A phenylalanine in a loop near the end of the target chain sits among several binder side chains, making it the landmark of this site. The target is an HNH nuclease domain-containing protein from unclassified Vequintavirinae, possibly just one domain of it, and the binder is a nanobody.

Target sequence: MDKMLIADLEEEGYVFRRDGIVLGKDGFKMPSYLAKSPYHVDLECKKRWEGKQNFLIAHLIAAKYKPCPEDLKNGNYFVRHINSLQSDASVENLEWVKFTTQNGGG

Starting nanobody: QVQLVESGGGSAQPGGSLRLSCAVSGSLKGLNALGWFRQAPGKQRELVARILSAGNIKNYADSVKGRFTISRDNGWNTVYLQSNSLKPEDSAVYYCNVLKVDEETRIGYNYWGQGTQVTVSS

Structure prediction before any mutation:
């Protein structure tokens, strides 16, 4: 994971806590609702993009606190919720895990 | 279930541009990557460009780097491919693709659109 991304977001004013809470620039917990993809937040980063971009909270927390696989850019990893509760993005509940792709898709 | 609908394909002259769009509907639970592949007659389907949900990492095929730009909307409901400096070798059917991962089984599943033809005159 790009450690500079997390640093750039922290310069914008966001806080990524070990318990999986993301605080916004105003110091309040970010809204984490998206109709199609729960547990995401919309973040601004003027150094990197215009407007807001949507991120899965678990990816942000794992990127900040857990060793990132060197080959993440190859797209073979995801962040797993160890207790299977996607609402729990605490550091202790997250791990980077490889996956395999089935041929034929869908 | 996911449904993908491509648009923006067509004909271009060498050096021209086309902007492809893909409307994504359905559940994005487990979304791992969103992007574009292409297939020319007699060839295998190949990656063109994709955005990984982890870290918003963009991957491009070497053959399109510097010419094509992938982007998406905030909610992952639309992905775009701005295709500049087109060459006859870029002629292919372009497919929108979503990769979703099932956390329990650790298996990734690809979902595909019907494709949109891009033809660059020789």
């Amino acid at each position: 994971m790009d450690k500079m991304l997390i640093a750039d977001l922290e310069e914008e004013g966001y806080v990524f806590r070990r318990d999986g809470i993301v605080l916004g620039k105003d110091g309040f917990k970010m809204p984490s609702y998206l109709a199609k993809s729960p547990y995401h937040v919309d973040l601004e980063c003027k150094k990197r993009w215009e407007g807001k971009q949507n991120f899965l909270i678990a990816h942000l927390i794992a990127a900040k606190y857990k060793p990132c696989p060197e080959d993440l850019k190859n797209g073979n990893y995801f962040v797993r919720h160890i207790n299977s509760l996607q609402s729990d993005a605490s550091v202790e509940n997250l791990e980077w895990v490889k996956f395999t792709t089935q041929n034929g898709g869908g | 279930q996911v449904q993908l609908v491509e648009s923006g394909g067509g004909s271009a002259q060498p050096g021209g541009s086309l902007r492809l769009s893909c409307a994504v509907s359905g559940s994005l639970k487990g979304l791992n990557a969103l992007g574009w592949f292409r297939q020319a007659p007699g060839k295998q389907r190949e990656l063109v460009a994709r955005i990984l949900s982890a870290g918003n990492i963009k991957n491009y095929a070497d053959s399109v780097k510097g010419r094509f730009t992938i982007s998406r909307d905030n909610g992952w409901n639309t992905v775009y491919l701005q295709s500049n400096s087109l060459k006859p070798e870029d002629s292919a059917v372009y497919y929108c693709n979503v990769l979703k991962v099932d956390e329990e089984t650790r298996i990734g599943y690809n979902y595909w659109g019907q494709g949109t033809q891009v033809t660059v005159s020789s």

That landmark is target Phe99. Numbering runs sequentially along each chain, without an antibody scheme. All structures and binding outcomes here are computed, not measured. Each trial edits the current lead, initially the starting nanobody.

## Trial 1

Problem: Does R106N in CDR3 leave predicted binding better or worse?

Solution: Neither; it looks about equal. Like the arginine, Asn106 rests against target Phe78 and Val97 and forms a backbone hydrogen bond with target Thr100. Removing a positive charge near target Arg80 brings no net gain, perhaps because some packing elsewhere is lost.

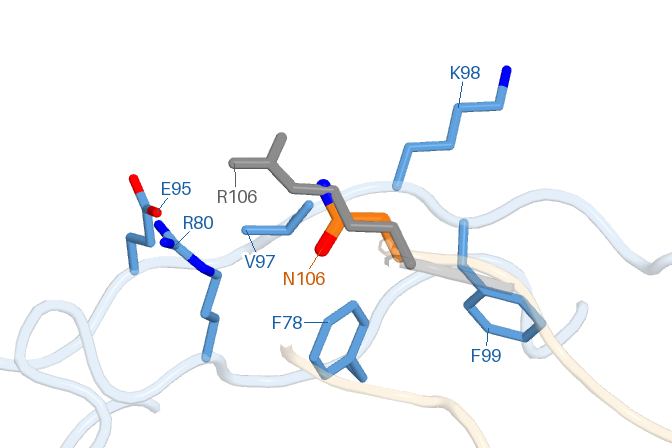
R106N beside target Phe78, Arg80 and Val97, with the old side chain gray, the new one orange and target residues blue. These views use one predicted model apiece and draw its polar contacts as dashes; the discussion ignores those that don't recur across predictions.

## Trial 2

Problem: Is L99P with R106F, both in CDR3, a predicted downgrade?

Solution: Yes, a large one, with no reliable docking. Binder Leu99 lay against target Phe99. Proline may distort the loop's base, or phenylalanine may fit poorly beside target Phe78; the pair cannot be separated.

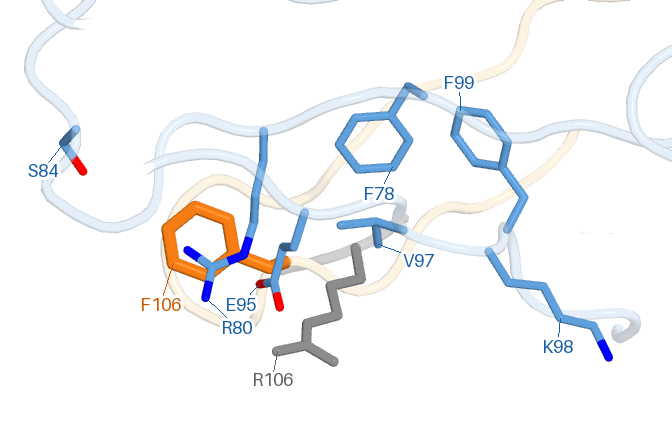
R106F near target Phe78, Arg80 and Val97.

## Trial 3

Problem: How would predicted binding shift with N59W in CDR2 and V101M in CDR3?

Solution: It would likely weaken sharply, leaving the complex uncertain. Binder Asn59 hydrogen-bonded to the backbone of target Lys73, and binder Val101 nestled against target Phe78 and Phe99. Either larger replacement could crowd its site.

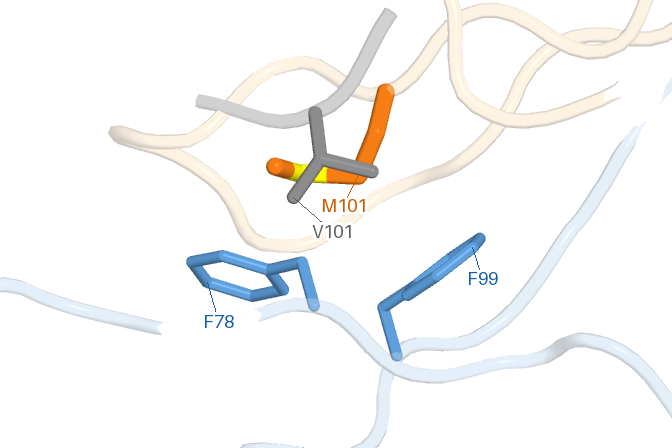
V101M beside target Phe78 and Phe99.

## Trial 4

Problem: G108D with Y109F in CDR3 would impair predicted recognition. True?

Solution: True, severely, and no dependable arrangement emerges. Binder Gly108 made backbone hydrogen bonds with target Thr100 and Gln102, while binder Tyr109 leaned on the latter. Adding an acidic side chain may disturb that pairing, though the lost hydroxyl could also matter.

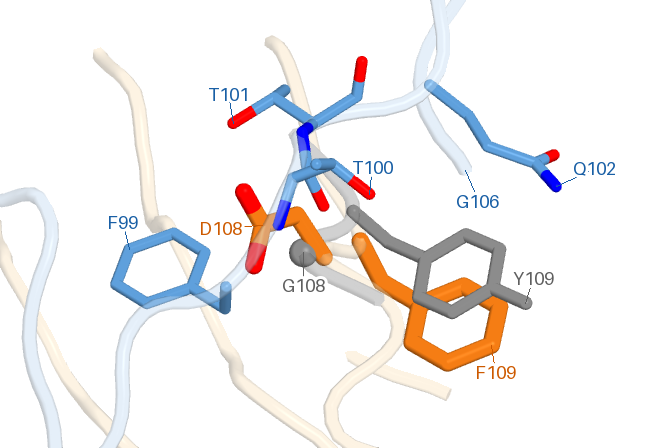
G108D and Y109F, overlaid on the earlier pose, near target Thr100 and Gln102.

## Trial 5

Problem: Do L52P in CDR2 and N110S in CDR3 make predicted binding better or worse?

Solution: Far worse, with no trustworthy placement. Binder Leu52 covered target Lys73 and Gly75, and binder Asn110 bonded backbone to backbone with target Gly106. Proline might deform CDR2, but neither edit is isolated.

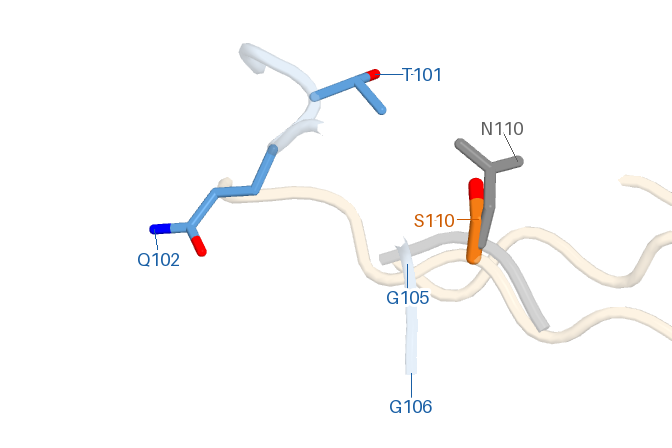
N110S, overlaid on the earlier pose, near target Gln102 and Gly106.

## Trial 6

Problem: Should I107V with N110S in CDR3 count as a predicted downgrade?

Solution: Yes, and the docking is again uncertain. Binder Ile107 touched target Gln102, which the shorter valine may reach less well. N110S appears in both weakened variants, making it a suspect without settling the cause.

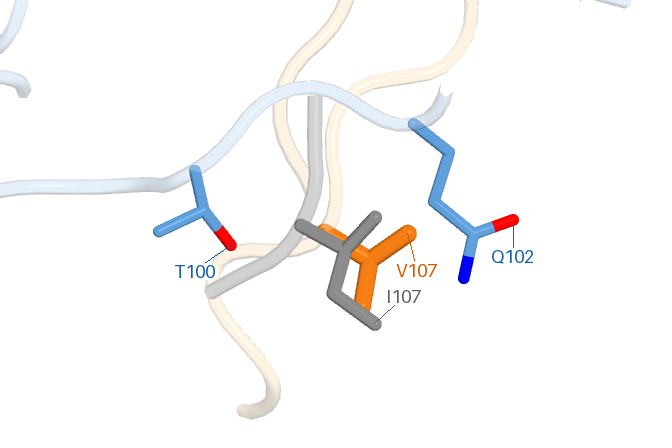
I107V, overlaid on the earlier pose, beside target Thr100 and Gln102.

## Trial 7

Problem: What happens to predicted binding with N59V in CDR2 and R106H in CDR3?

Solution: It probably does not shift. Binder Val59 swaps a hydrogen bond for packing on target Lys73, and binder His106 keeps the arginine's packing and backbone bond. Binder Arg50 loses its bond to target Asn74, and binder Leu52 its packing, with no evident net cost.

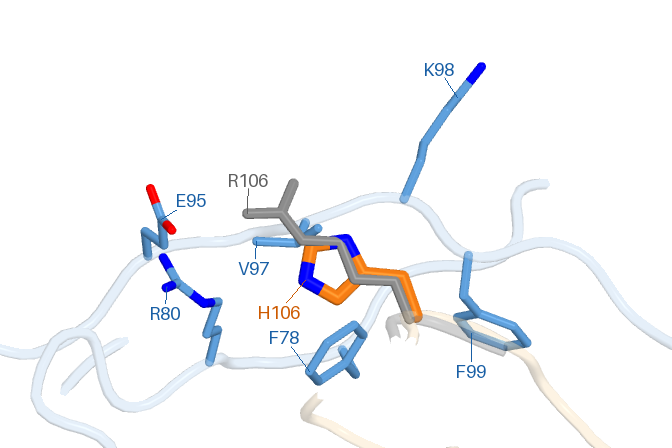
R106H near target Phe78, Arg80 and Val97.

## Trial 8

Problem: Is it true that E103T in CDR3 would impair predicted recognition?

Solution: Yes, and the binder no longer docks convincingly. Its Glu103 lay on target Phe78 and hydrogen-bonded to target His81 and Gln86. Short, neutral threonine probably cannot reproduce this network, which lies near positively charged target Arg80.

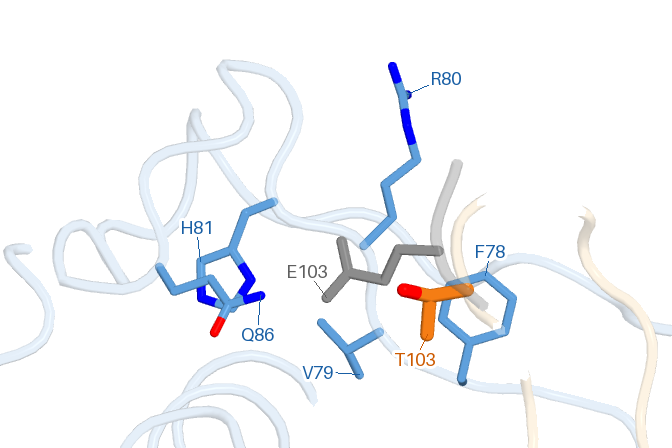
E103T facing target Phe78, His81 and Gln86.

## Trial 9

Problem: Is predicted binding better or worse with I107L in CDR3?

Solution: Neither. Leucine lies against target Gln102 as isoleucine did, suggesting that either branching pattern suits a greasy side chain of this size.

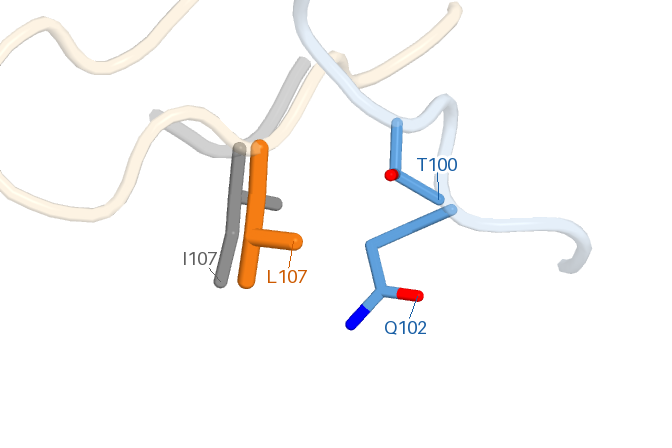
I107L beside target Thr100 and Gln102.

## Trial 10

Problem: Would G108N in CDR3 be a predicted downgrade?

Solution: Yes, a steep one, without a credible complex. This edit isolates binder Gly108. Its backbone pairing with target Thr100 and Gln102 may depend on glycine's small size or its freedom to bend.

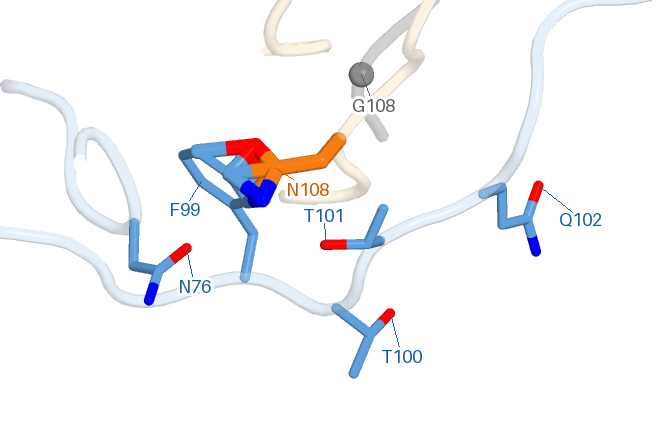
G108N near target Phe99, Thr100 and Gln102.

## Trial 11

Problem: How would I57L in CDR2 with E103Q in CDR3 move predicted binding?

Solution: It would likely weaken, with the placement unresolved. Binder Ile57 touched target Leu72. Glutamine keeps glutamate's reach toward target His81 but drops the charge. Alongside E103T, this hints that the carboxylate matters, although I57L may contribute.

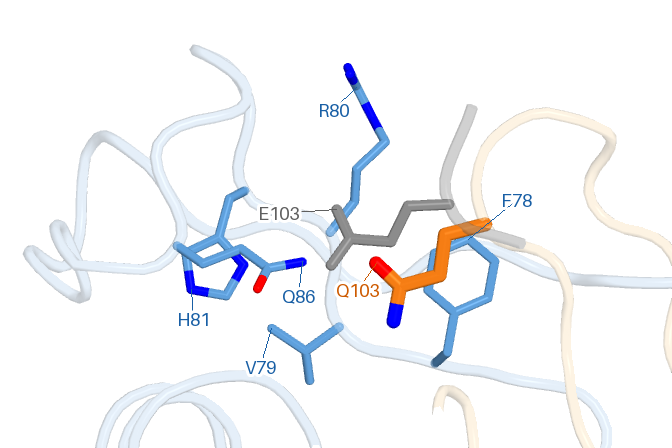
E103Q facing target Arg80, His81 and Gln86.

## Trial 12

Problem: L28T in CDR1 with Y111L in CDR3 would harm predicted recognition. True?

Solution: True, greatly, and no reliable complex forms. Binder Leu28 rested on target Lys36, while binder Tyr111 only grazed target Gly106. These modest contacts do not explain so large a drop.

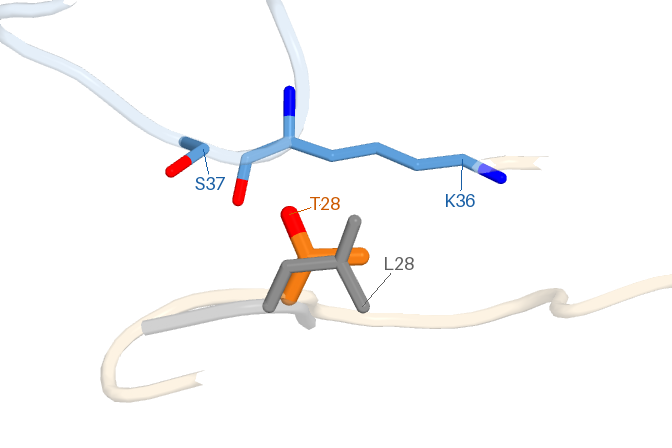
L28T, overlaid on the earlier pose, beside target Lys36 and Ser37.

## Trial 13

Problem: Do S53R in CDR2 and R106S in CDR3 leave predicted binding better or worse?

Solution: Better, and this pair becomes the current lead. Binder Ser53 merely brushed target His59. Arginine hydrogen-bonds to target Ser37 and Asn54 and lays its long stem against target Leu56 and His59.

Binder Ser106 gives up target Val97 but retains target Phe78 and the backbone bond, with no positive charge near target Arg80. Earlier removal of that charge was neutral, so binder Arg53 is the likelier contributor, though it is not tested alone.

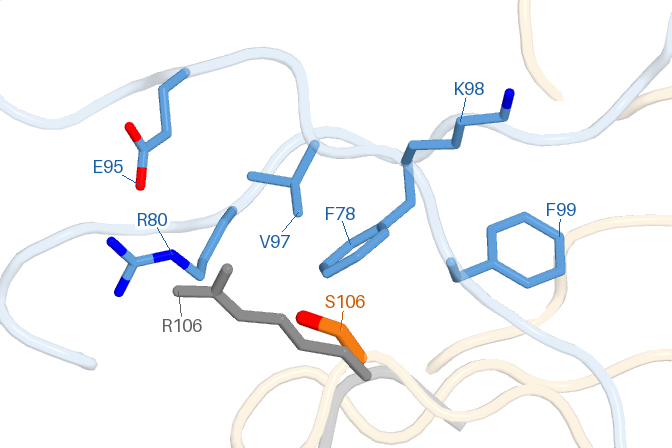
R106S near target Phe78, Arg80 and Val97.

## Trial 14

Problem: Is L28I in CDR1 a predicted downgrade?

Solution: No, essentially a lateral move. In the current lead, binder Leu28 touches target Lys36 and Ser37 and bonds to the Lys36 backbone. Isoleucine only skims target Ser37, and binder Asn77 loses its bond to target Lys36, so these contacts appear dispensable here.

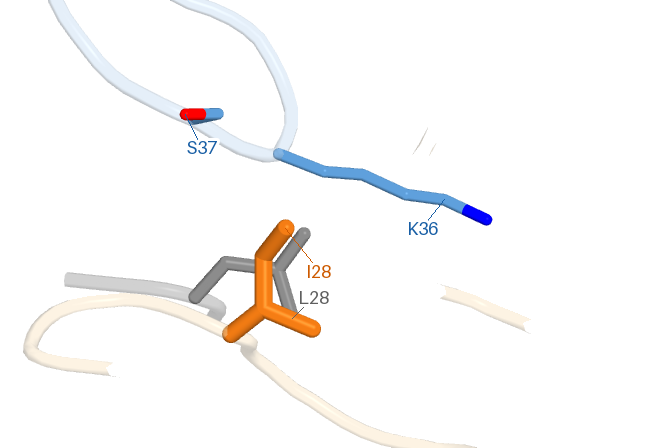
L28I beside target Lys36 and Ser37.

## Trial 15

Problem: How would predicted binding respond to K29F in CDR1 and N110P in CDR3?

Solution: It would probably strengthen, and both edits join the current lead. Binder Lys29 made only glancing contact, whereas phenylalanine settles against target Leu34, Lys36, Ser37, Pro38 and Gln86. An uncharged ring plausibly suits the proline and the lysine's hydrocarbon stem.

Binder Asn110, by now backbone-bonded to target Gln102 and Gly104, becomes a proline resting on target Thr101. Either edit could supply the gain.

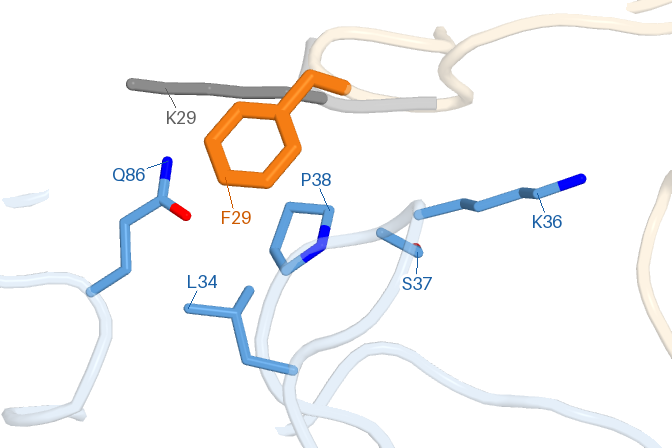
K29F against target Leu34, Lys36, Ser37 and Pro38.

## Trial 16

Problem: R50L in CDR2 with S106N in CDR3 would impair predicted recognition. True?

Solution: True, severely. Binder Leu50 cannot replace arginine's hydrogen bond to the backbone of target Asn74 and finds no stable contact, while binder Asn106 keeps serine's contacts. Asparagine was tolerated in trial 1, which points toward R50L. Yet trial 7 lost the same bond harmlessly, so that bond alone may not explain the drop.

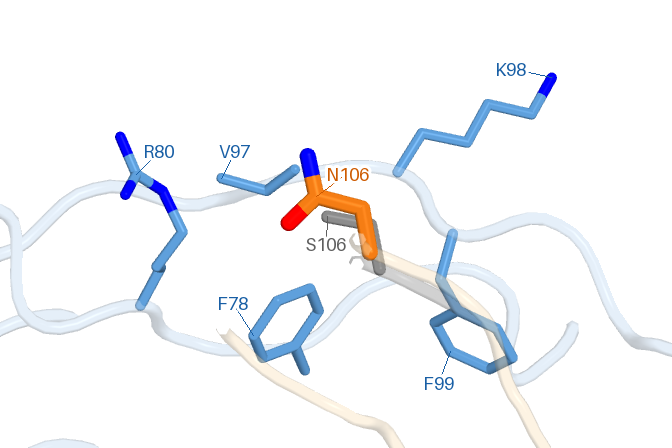
S106N near target Phe78, Arg80 and Val97.

## Trial 17

Problem: Does N32G in CDR1 make predicted binding better or worse?

Solution: Much worse, and the docking becomes unreliable. Binder Asn32 lay against target Phe99 and, in the starting complex, hydrogen-bonded to the backbone of target Tyr77. Glycine has no side chain for either job and may also loosen the loop.

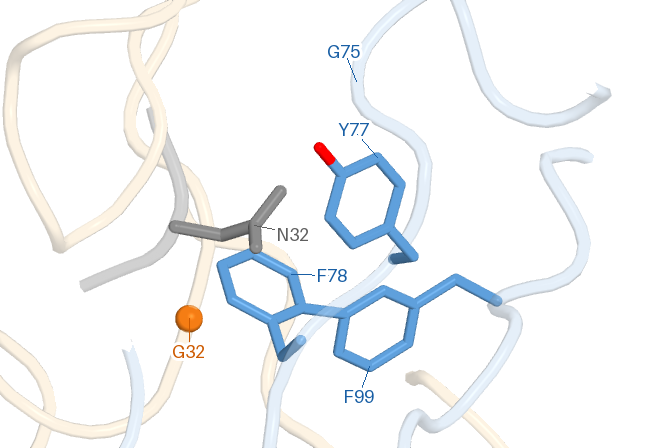
N32G near target Tyr77, Phe78 and Phe99.

## Trial 18

Problem: Should G55F in CDR2 be considered a predicted downgrade?

Solution: No, an upgrade, and it enters the current lead. Binder Gly55 hardly reached target Met1 and Leu5. The new ring meets both, along with target Phe55, His59, Ala63, Leu72 and Trp96. Filling this largely hydrophobic pocket probably outweighs the packing lost elsewhere. Binder Arg53 also gains a bond to the backbone of target Asn54.

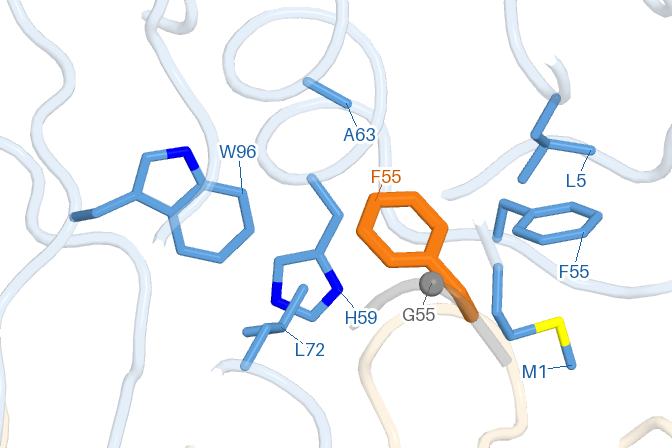
G55F among target Met1, Leu5, Phe55, His59, Leu72 and Trp96.

## Trial 19

Problem: How would predicted binding shift with G108L in CDR3?

Solution: It would likely weaken. Binder Leu108 gains contact with target Phe99 but forfeits the backbone bonds to target Thr100 and Gln102, and binder Asn32 loses its bond to target Tyr77. As with asparagine here, a side chain seems to interfere with close backbone pairing.

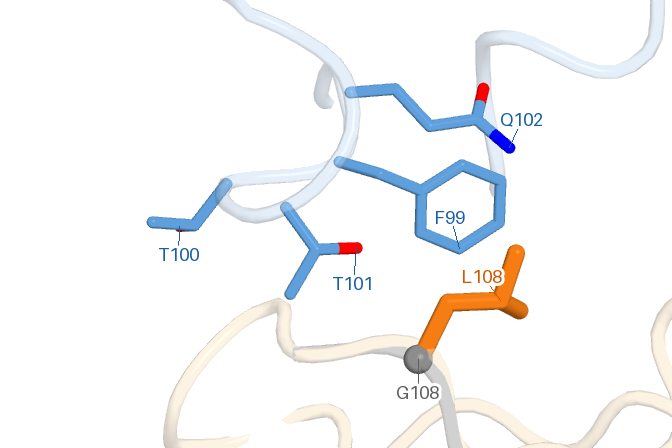
G108L near target Phe99, Thr100 and Gln102.

## What the target wants

The best design comes from trial 18 and carries K29F, S53R, G55F, R106S and N110P. It has a confidently modelled interface and is predicted to bind far better than the start.

Final sequence: QVQLVESGGGSAQPGGSLRLSCAVSGSLFGLNALGWFRQAPGKQRELVARILRAFNIKNYADSVKGRFTISRDNGWNTVYLQSNSLKPEDSAVYYCNVLKVDEETSIGYPYWGQGTQVTVSS

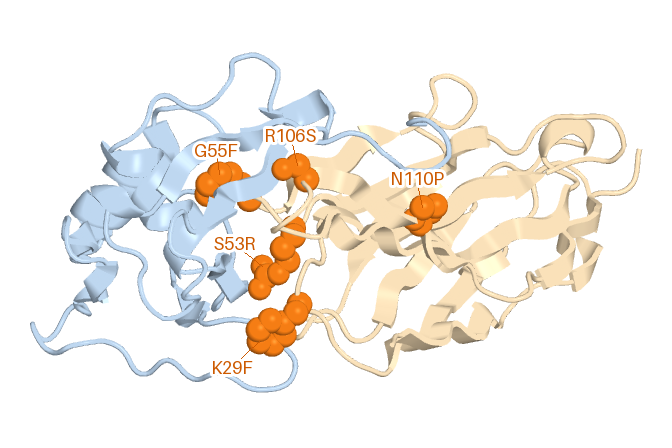
The whole final complex, with the target pale blue, the binder pale orange and side chains changed from the start as orange spheres.

The predictions favor filling unused space while preserving polar anchors. The clearest gain is an aromatic ring at binder position 55, in the pocket lined by target Leu5, Leu72 and Trp96. Binder Phe29 against the target's Lys36 loop and long, hydrogen-bonding binder Arg53 near target Asn54 are also favored, though each arrived with a partner edit.

On the binder, they favor keeping Asn32 beside target Phe99, Glu103 facing target His81 and Gln86, and Gly108 paired with the target backbone. Arg50 is probably worth keeping too, as are hydrophobic Leu99 and Val101 around target Phe99. Binder position 106 tolerates several polar residues, and 107 accepts leucine or isoleucine.

The changes to avoid are adding a side chain at binder position 108, stripping the one at 32 and giving up the carboxylate at 103. Prolines at binder positions 52 and 99 remain suspect, though neither was tested alone.